The starting design is a 112-residue nanobody modelled against a Peptidase C39-like domain-containing protein, of which the sequence here may be a single domain. Every structure and outcome below is computed, and none rests on a binding measurement.

Target sequence: MTGVNMRFEFYNENPAGRNVGDCTVRAISKALGQSWDATYWNLCIEGNLLKDMPSSNAVWGAYLRRQGFERDIVRDDMSVADFATENPHGTYILALSGHVVCVQDSIIYDTWDSGNEIVLYYWMKED

Starting nanobody: EVQLVESGGGLVQAGGSLRLSCVASGINANLKVAAWYRQPPGNERDWVATIYKDLKPYADSVKGRFTVSRDNAKNTLYLQMNSLEPEDTATYYCWDLLRNIWGQGTLVTVSS

Predicted complex (target, then binder):
Amino acid sequence: MTGVNMRFEFYNENPAGRNVGDCTVRAISKALGQSWDATYWNLCIEGNLLKDMPSSNAVWGAYLRRQGFERDIVRDDMSVADFATENPHGTYILALSGHVVCVQDSIIYDTWDSGNEIVLYYWMKED
Amino acid sequence: EVQLVESGGGLVQAGGSLRLSCVASGINANLKVAAWYRQPPGNERDWVATIYKDLKPYADSVKGRFTVSRDNAKNTLYLQMNSLEPEDTATYYCWDLLRNIWGQGTLVTVSS
């Protein structure tokens, strides 16, 4: 098995086309099939409810849990590409060091090919 | 259990107005964070507006035409829709963020 055998697709639904610190908004919007704007406001509101920054792991994790996602861990040194290959079906939100990415049906949706980045943990929604 | 029931949909001519209601019922049915979404025929569900405290963000397509409000005494969320266009034709759903529950929807049809 090659270490990288994945499909990467550029994905940025920021309405202004900007690439800012909005990776959580981006990944969650793809995972839910929800607009960037709706995702932004829902995360901001979750943050206000928890009195924490919308980008904090506690806030976007709480939002995902309300959406029916569950969090789990991966083996050490597992790359995003490895994850996509080993989990070919479904929608996943992967937490990386300083970044968040959506993998859906083996495709990495990000603003760059993040396939070599290391996964810390992930969220998935059971069918 | 908390249930959400939308009402107020119907057939209206372009340029017209409708007011939708969403009533929350059940034990502890207070709506703290609520939103309106709509699903045009054959399309995915699109966000319309949210209400949380004084914060009332709207989708760009409805800004200036739609107004979200609520009556806490009645556990009711409202959507006032003015200057309706055929593109506003959709089933409108009420959503409770904290409980992640949806109503069954109310159909709005805007004819030209």
């Amino acid at each position: 098995m090659t270490g990288v055998n994945m499909r990467f697709e550029f994905y940025n639904e920021n309405p202004a086309g900007r690439n800012v610190g909005d990776c959580t908004v981006r990944a969650i919007s793809k995972a839910l099939g929800q607009s960037w704007d709706a995702t932004y406001w829902n995360l901001c509101i979750e943050g206000n409810l928890l009195k924490d920054m919308p980008s904090s792991n506690a806030v976007w994790g709480a939002y995902l849990r309300r959406q029916g996602f569950e969090r789990d861990i991966v083996r050490d040194d597992m790359s995003v590409a490895d994850f996509a290959t080993e989990n070919p079906h479904g929608t996943y939100i992967l937490a990386l060091s300083g970044h968040v990415v959506c993998v859906q049906d083996s495709i990495i949706y990000d603003t760059w090919d993040s396939g070599n980045e290391i996964v810390l943990y992930y969220w998935m929604k059971e069918d | 259990e908390v249930q959400l029931v939308e009402s107020g949909g119907g057939l209206v001519q372009a340029g017209g107005s409708l007011r939708l209601s969403c009533v929350a019922s059940g034990i502890n049915a207070n709506l703290k964070v609520a939103a309106w979404y709509r699903q045009p025929p054959g399309n995915e569900r699109d966000w319309v507006a949210t209400i949380y405290k004084d914060l009332k963000p709207y989708a760009d397509s409805v800004k200036g035409r739609f107004t979200v409000s609520r009556d806490n005494a009645k556990n009711t969320l409202y959507l006032q829709m003015n200057s309706l266009e055929p593109e506003d034709t959709a089933t409108y759903y009420c959503w409770d963020l904290l409980r992640n529950i949806w109503g069954q929807g109310t159909l709005v049809t805007v004819s030209s």

Residues are numbered sequentially along each chain, without an antibody numbering scheme. The nanobody lies along a helical stretch of the target. Its CDR1 residues Lys32 and Val33 touch the target's Leu49 and Ile45, while Tyr52, Leu55 and Pro57 of CDR2 cover the surface from the target's Trp41 to Leu49. In CDR3, Trp95 and Leu97 meet the target's Asn42, and Leu98 and Asn100 reach its Arg66. The framework joins in: Trp47 rests on the target's Asp37, Ala38 and Trp41, and Tyr37 hydrogen-bonds to its Gln34.

Each round makes one swap in the nanobody and compares the result with the running best, which is at first the starting design.

## Round 1: Y52E

What happens when Y52E puts a glutamate in CDR2?

Prediction: The swap is very damaging. Tyr52 packs against the target's Ile45, Asn48 and Leu49 and hydrogen-bonds to Asn48. With glutamate, the model cannot place the nanobody reliably. A charged side chain is probably a poor substitute for a ring lying on two nonpolar residues.

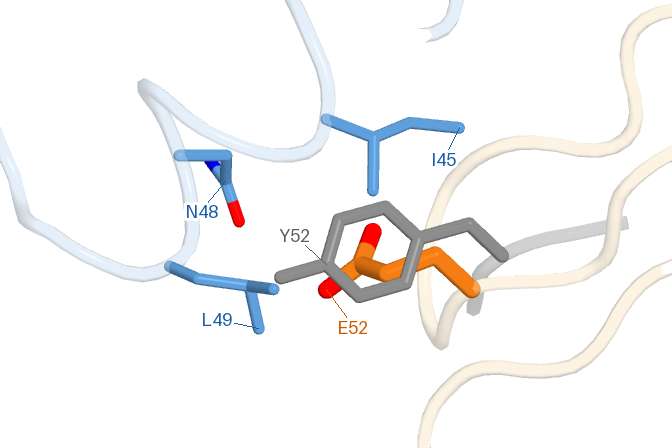
Y52E beside the target's Ile45, Asn48 and Leu49, with the old side chain gray, the new one orange and target residues blue. Here and below, any dashes link polar atoms that lie close in one sampled model; the text follows the consensus of the predictions, so the two can differ.

## Round 2: P57S

How does the design respond to P57S, a small polar residue in CDR2?

Prediction: It is far less likely to bind, by the model. Pro57 rests against the target's Trp41, and the serine variant has no dependable docking arrangement. Proline both restrains the backbone and offers a nonpolar ring to an aromatic face, and serine may fall short on either count.

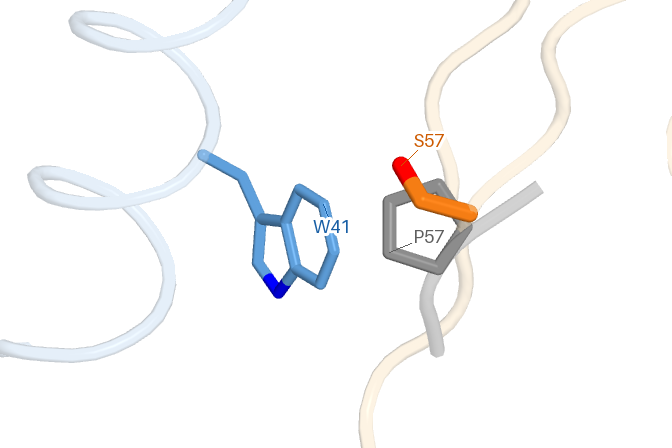
P57S shown with the target's Trp41.

## Round 3: P57W

And if P57W places a large aromatic residue there?

Prediction: This variant is greatly inferior by the score. Tryptophan could in principle stack on the target's Trp41, but no trustworthy complex emerges. Nonpolar surface alone seems insufficient, which points to proline's compact shape or its hold on the backbone.

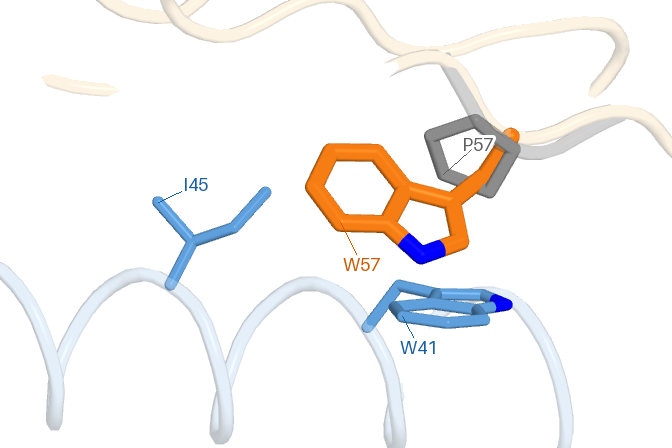
The P57W variant laid onto the earlier design's pose, with the target's Trp41 and Ile45.

## Round 4: V33M

What does V33M, a longer nonpolar side chain in CDR1, do?

Prediction: The design becomes much less likely to bind, by the model. Val33 packs on the target's Ile45, whereas with methionine the nanobody's position is uncertain. Both side chains are hydrophobic, so the difference plausibly lies in how a short, branched group fits.

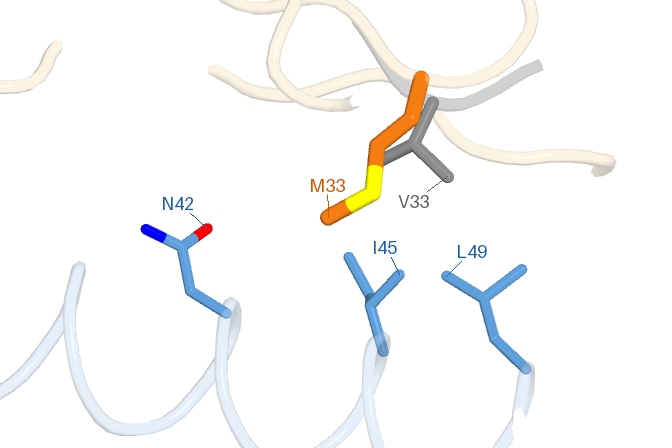
V33M near the target's Asn42, Ile45 and Leu49.

## Round 5: L98R

How does L98R, which adds a positive charge to CDR3, fare?

Prediction: It is inferior by the score. Leu98 hydrogen-bonds to the target's Arg66 through its backbone, and Arg98 keeps that bond. The nanobody's Val33 even gains contact with the target's Leu49. These contacts do not explain the decline, though bringing one arginine near another may be unfavorable.

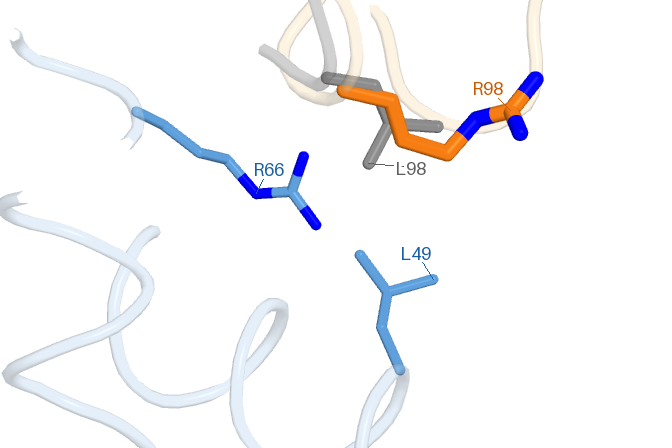
L98R with the target's Leu49 and Arg66.

## Round 6: P57R

What follows when P57R puts a long, charged residue in CDR2?

Prediction: The effect is severely damaging. Arginine can lie against aromatic rings, yet replacing the proline on the target's Trp41 again leaves the complex poorly defined. Small, aromatic and charged replacements all fare alike, suggesting that proline's own geometry matters.

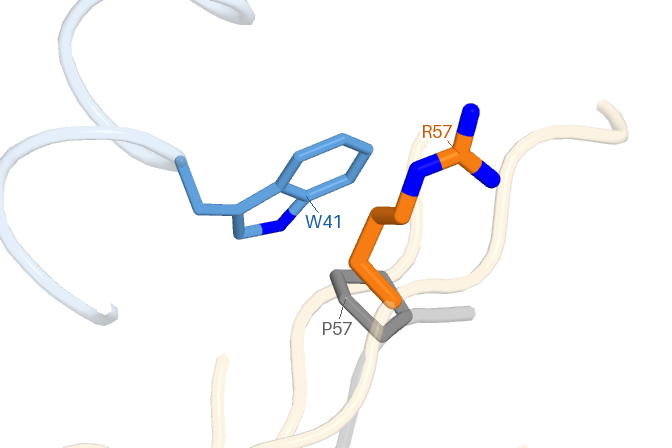
P57R next to the target's Trp41.

## Round 7: Y52I

What about Y52I, which trades an aromatic side chain for an aliphatic one?

Prediction: The variant is far inferior by the score, and the model finds no convincing placement for it. Isoleucine is chemically compatible with the target's Ile45 and Leu49, but it lacks tyrosine's reach and flat face, and its side chain cannot hydrogen-bond to Asn48. Any of these could be responsible.

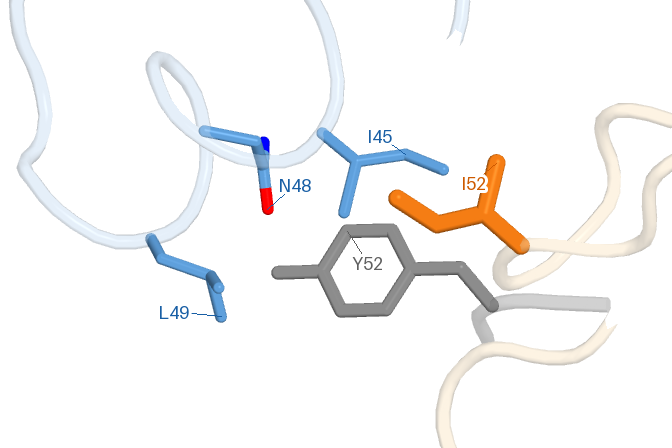
Y52I facing the target's Ile45, Asn48 and Leu49.

## Round 8: L97I

How does the design take L97I, an exchange of isomers in CDR3?

Prediction: The swap is damaging. Leu97 packs on the target's Asn42, while Ile97 only grazes Asn42 and Arg66. Nearby, the nanobody's Trp95 shifts from the target's Asn42 to Gln67, and Asn100 stops packing on Arg66. Branching closer to the backbone may keep this side chain from reaching the surface properly.

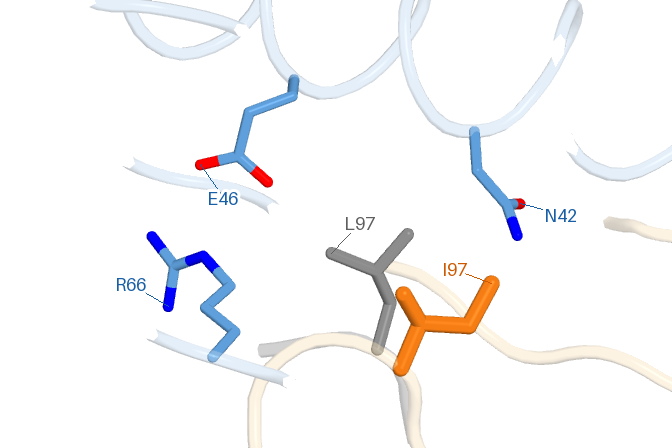
L97I with the target's Asn42, Glu46 and Arg66.

## Round 9: K32E

What comes of reversing a charge in CDR1 with K32E?

Prediction: The swap is advantageous, and this variant becomes the running best. Lys32 packs on the target's Leu49, which Glu32 hardly brushes. No new contact accounts for the gain. The altered charge may suit the surroundings better, but that is conjecture. Glu32 is carried forward.

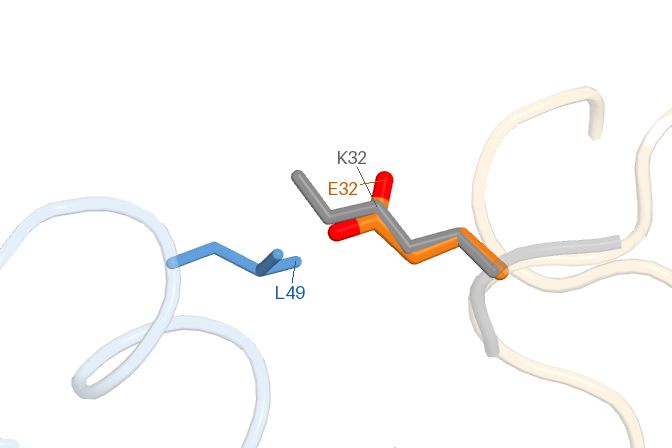
K32E beside the target's Leu49.

## Round 10: Y52R

With Glu32 in place, what does Y52R do in CDR2?

Prediction: The variant is much less likely to bind than the running best, by the model, and has no reliable bound position. Arginine offers length and hydrogen-bond donors, but its charged, flexible chain probably cannot cover the target's Ile45, Asn48 and Leu49 as tyrosine does.

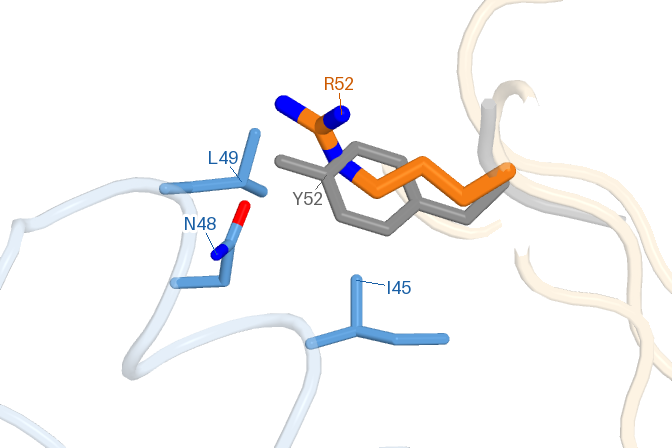
Y52R shown against the target's Ile45, Asn48 and Leu49.

## Round 11: Y52S

What if Y52S keeps a hydroxyl group and removes the ring?

Prediction: This is highly damaging, and the docking is again uncertain. Serine is likely too short to span the target's Ile45, Asn48 and Leu49. Together, the swaps at this position suggest that the site favors tyrosine's combination of broad packing surface and hydrogen bonding.

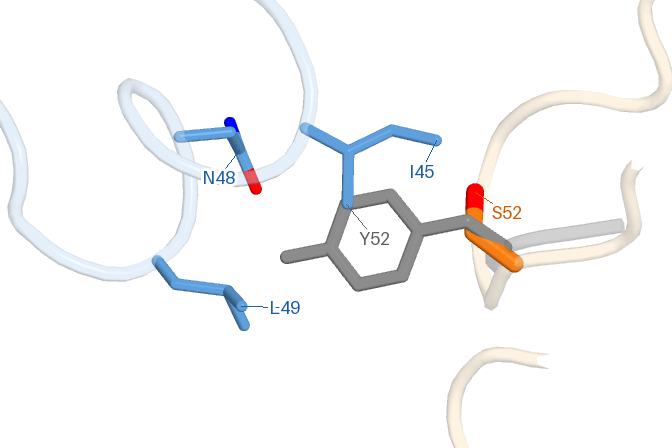
Y52S and the target's Ile45, Asn48 and Leu49.

## Round 12: K53R

How does K53R, one basic residue for another in CDR2, compare?

Prediction: It is tolerated, scoring about level with the running best. Lys53 sits near the target's Lys51, and Arg53 leaves the same pairing of positive charges, which may be why little changes. The running best keeps its lysine.

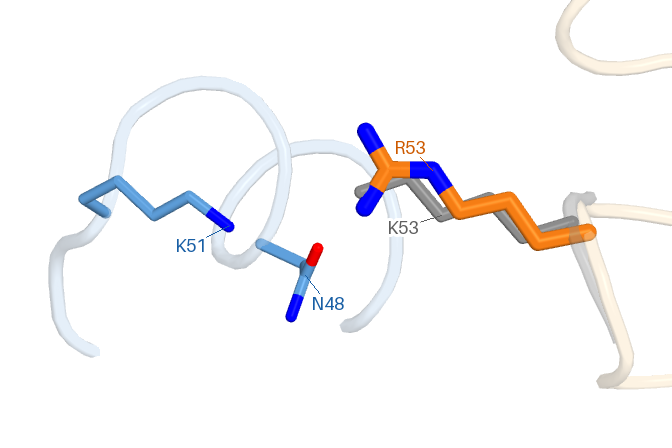
K53R near the target's Asn48 and Lys51.

## Round 13: W95D

What is the effect of W95D, an aspartate at the base of CDR3?

Prediction: The variant is greatly inferior by the score. Trp95 packs on the target's Asn42, but Asp95 makes no lasting contact. Other contacts go too: the nanobody's Leu55 leaves the target's Ile45, Leu97 leaves Asn42, and Asn100 leaves Gln67. The large ring appears to support the interface around it.

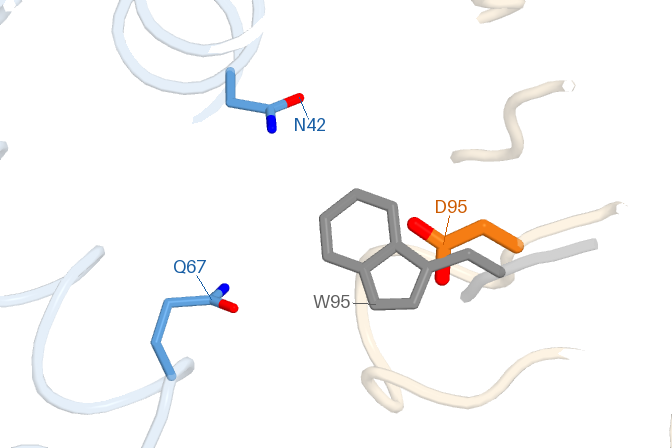
W95D with the target's Asn42 and Gln67.

## Round 14: V33D

How does V33D, an acidic residue in CDR1, turn out?

Prediction: Binding is far less likely, by the model. Val33's contact with the target's Ile45 disappears, and Asp33 finds no steady partner. The nanobody's Leu97 now touches Ile45, while its Tyr37 loses the hydrogen bond to Gln34 and Leu55 comes off Trp41. The like-charge pairing of Lys53 with the target's Lys51 also goes. A carboxylate probably suits this nonpolar spot poorly enough to shift the whole fit.

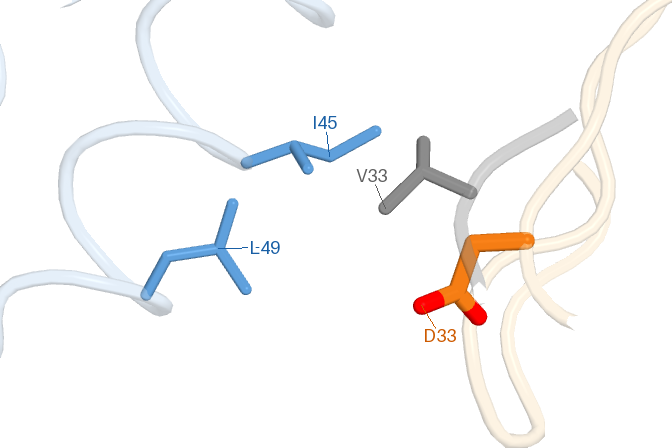
V33D beside the target's Ile45 and Leu49.

## Round 15: W95L

What happens when W95L puts leucine at the base of CDR3?

Prediction: The swap is damaging, though less so than aspartate. Leu95 does not keep tryptophan's contact with the target's Asn42, and again the nanobody's Leu97 loses Asn42 and Asn100 loses Gln67. Nonpolar character may soften the loss, but the ring's size and shape seem to count.

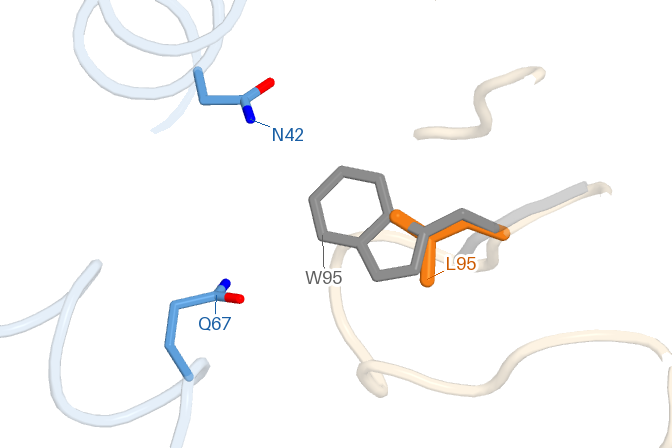
W95L shown with the target's Asn42 and Gln67.

## Round 16: L97F

What does L97F, an aromatic ring in CDR3, do to the design?

Prediction: The variant is superior by the score and becomes the running best. Where Leu97 packs only on the target's Asn42, Phe97 also reaches Ile45, Glu46, Leu49, Tyr63 and Arg66. The ring likely fills space between these helical stretches that leucine and isoleucine leave open. Phe97 is carried forward with Glu32.

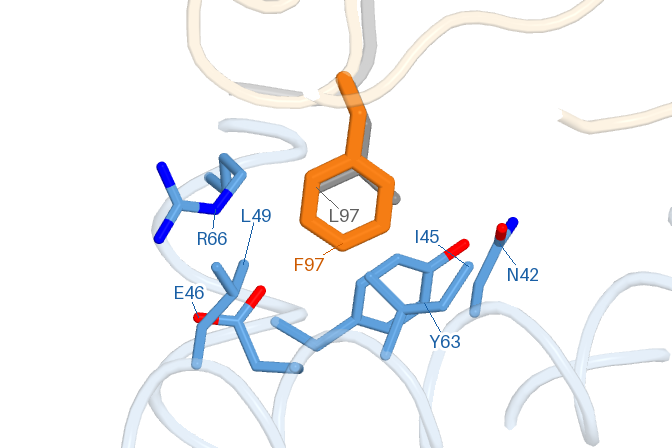
L97F among the target's Asn42, Ile45, Glu46, Leu49, Tyr63 and Arg66.

## Round 17: V33M

How does V33M fare on a design that carries Glu32 and Phe97?

Prediction: It is less likely to bind than the running best, by the model. This time the complex is defined well enough to show Met33 packing on the target's Leu49, in place of valine's contact with Ile45. The longer chain seems to overshoot the spot that valine fits, so Val33 stays.

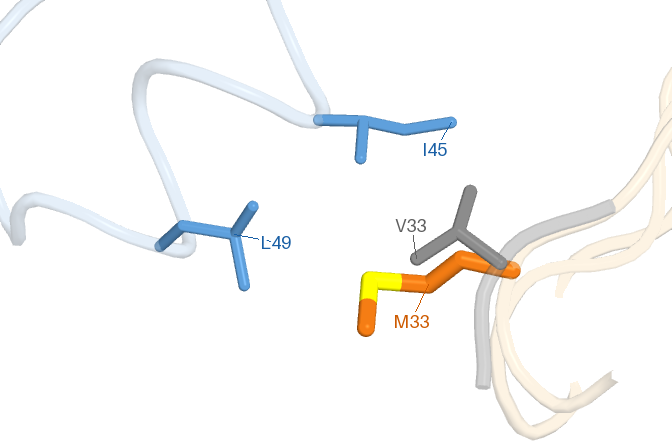
V33M with the target's Ile45 and Leu49.

## What the target wants

The best design overall carries K32E and L97F. It is far superior to the start by the score, and its interface is predicted with confidence.

Final nanobody: EVQLVESGGGLVQAGGSLRLSCVASGINANLEVAAWYRQPPGNERDWVATIYKDLKPYADSVKGRFTVSRDNAKNTLYLQMNSLEPEDTATYYCWDFLRNIWGQGTLVTVSS

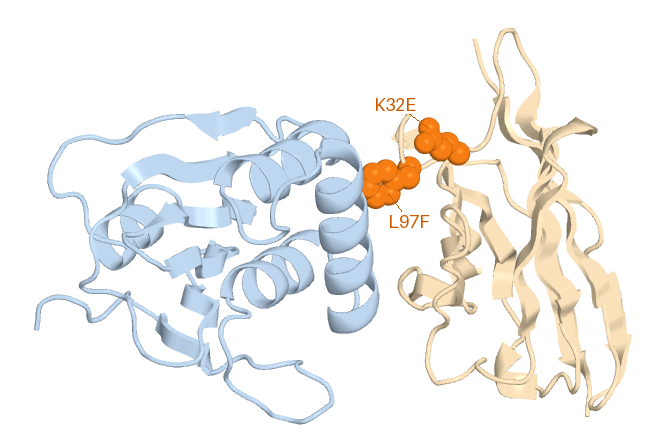
The whole final complex, with the target pale blue, the nanobody pale orange and the side chains that differ from the start as orange spheres.

The predictions favor close, well-shaped packing along the target's helical surface from Trp41 to Leu49. On the nanobody, that means tyrosine at 52 to cover Ile45 and Leu49 and hydrogen-bond to Asn48, proline at 57 against Trp41, and compact valine at 33 against Ile45. In CDR3 they favor aromatic rings: tryptophan at 95 on Asn42, and phenylalanine at 97 reaching across to Tyr63 and Arg66.

Glutamate is preferred to lysine at nanobody position 32, for reasons the contacts leave open, and either lysine or arginine serves at 53. The nanobody's Tyr37, Trp47, Leu55 and Asn100 also contact the target, but no swap tests them.

The model disfavors charged residues at nanobody positions 33, 52, 57 and 95, and arginine at 98 near the target's Arg66. Hydrophobicity alone is no safeguard either: Met33, Ile52, Trp57, Leu95 and Ile97 are all predicted to lose ground, which suggests that this surface asks for a particular shape at each position.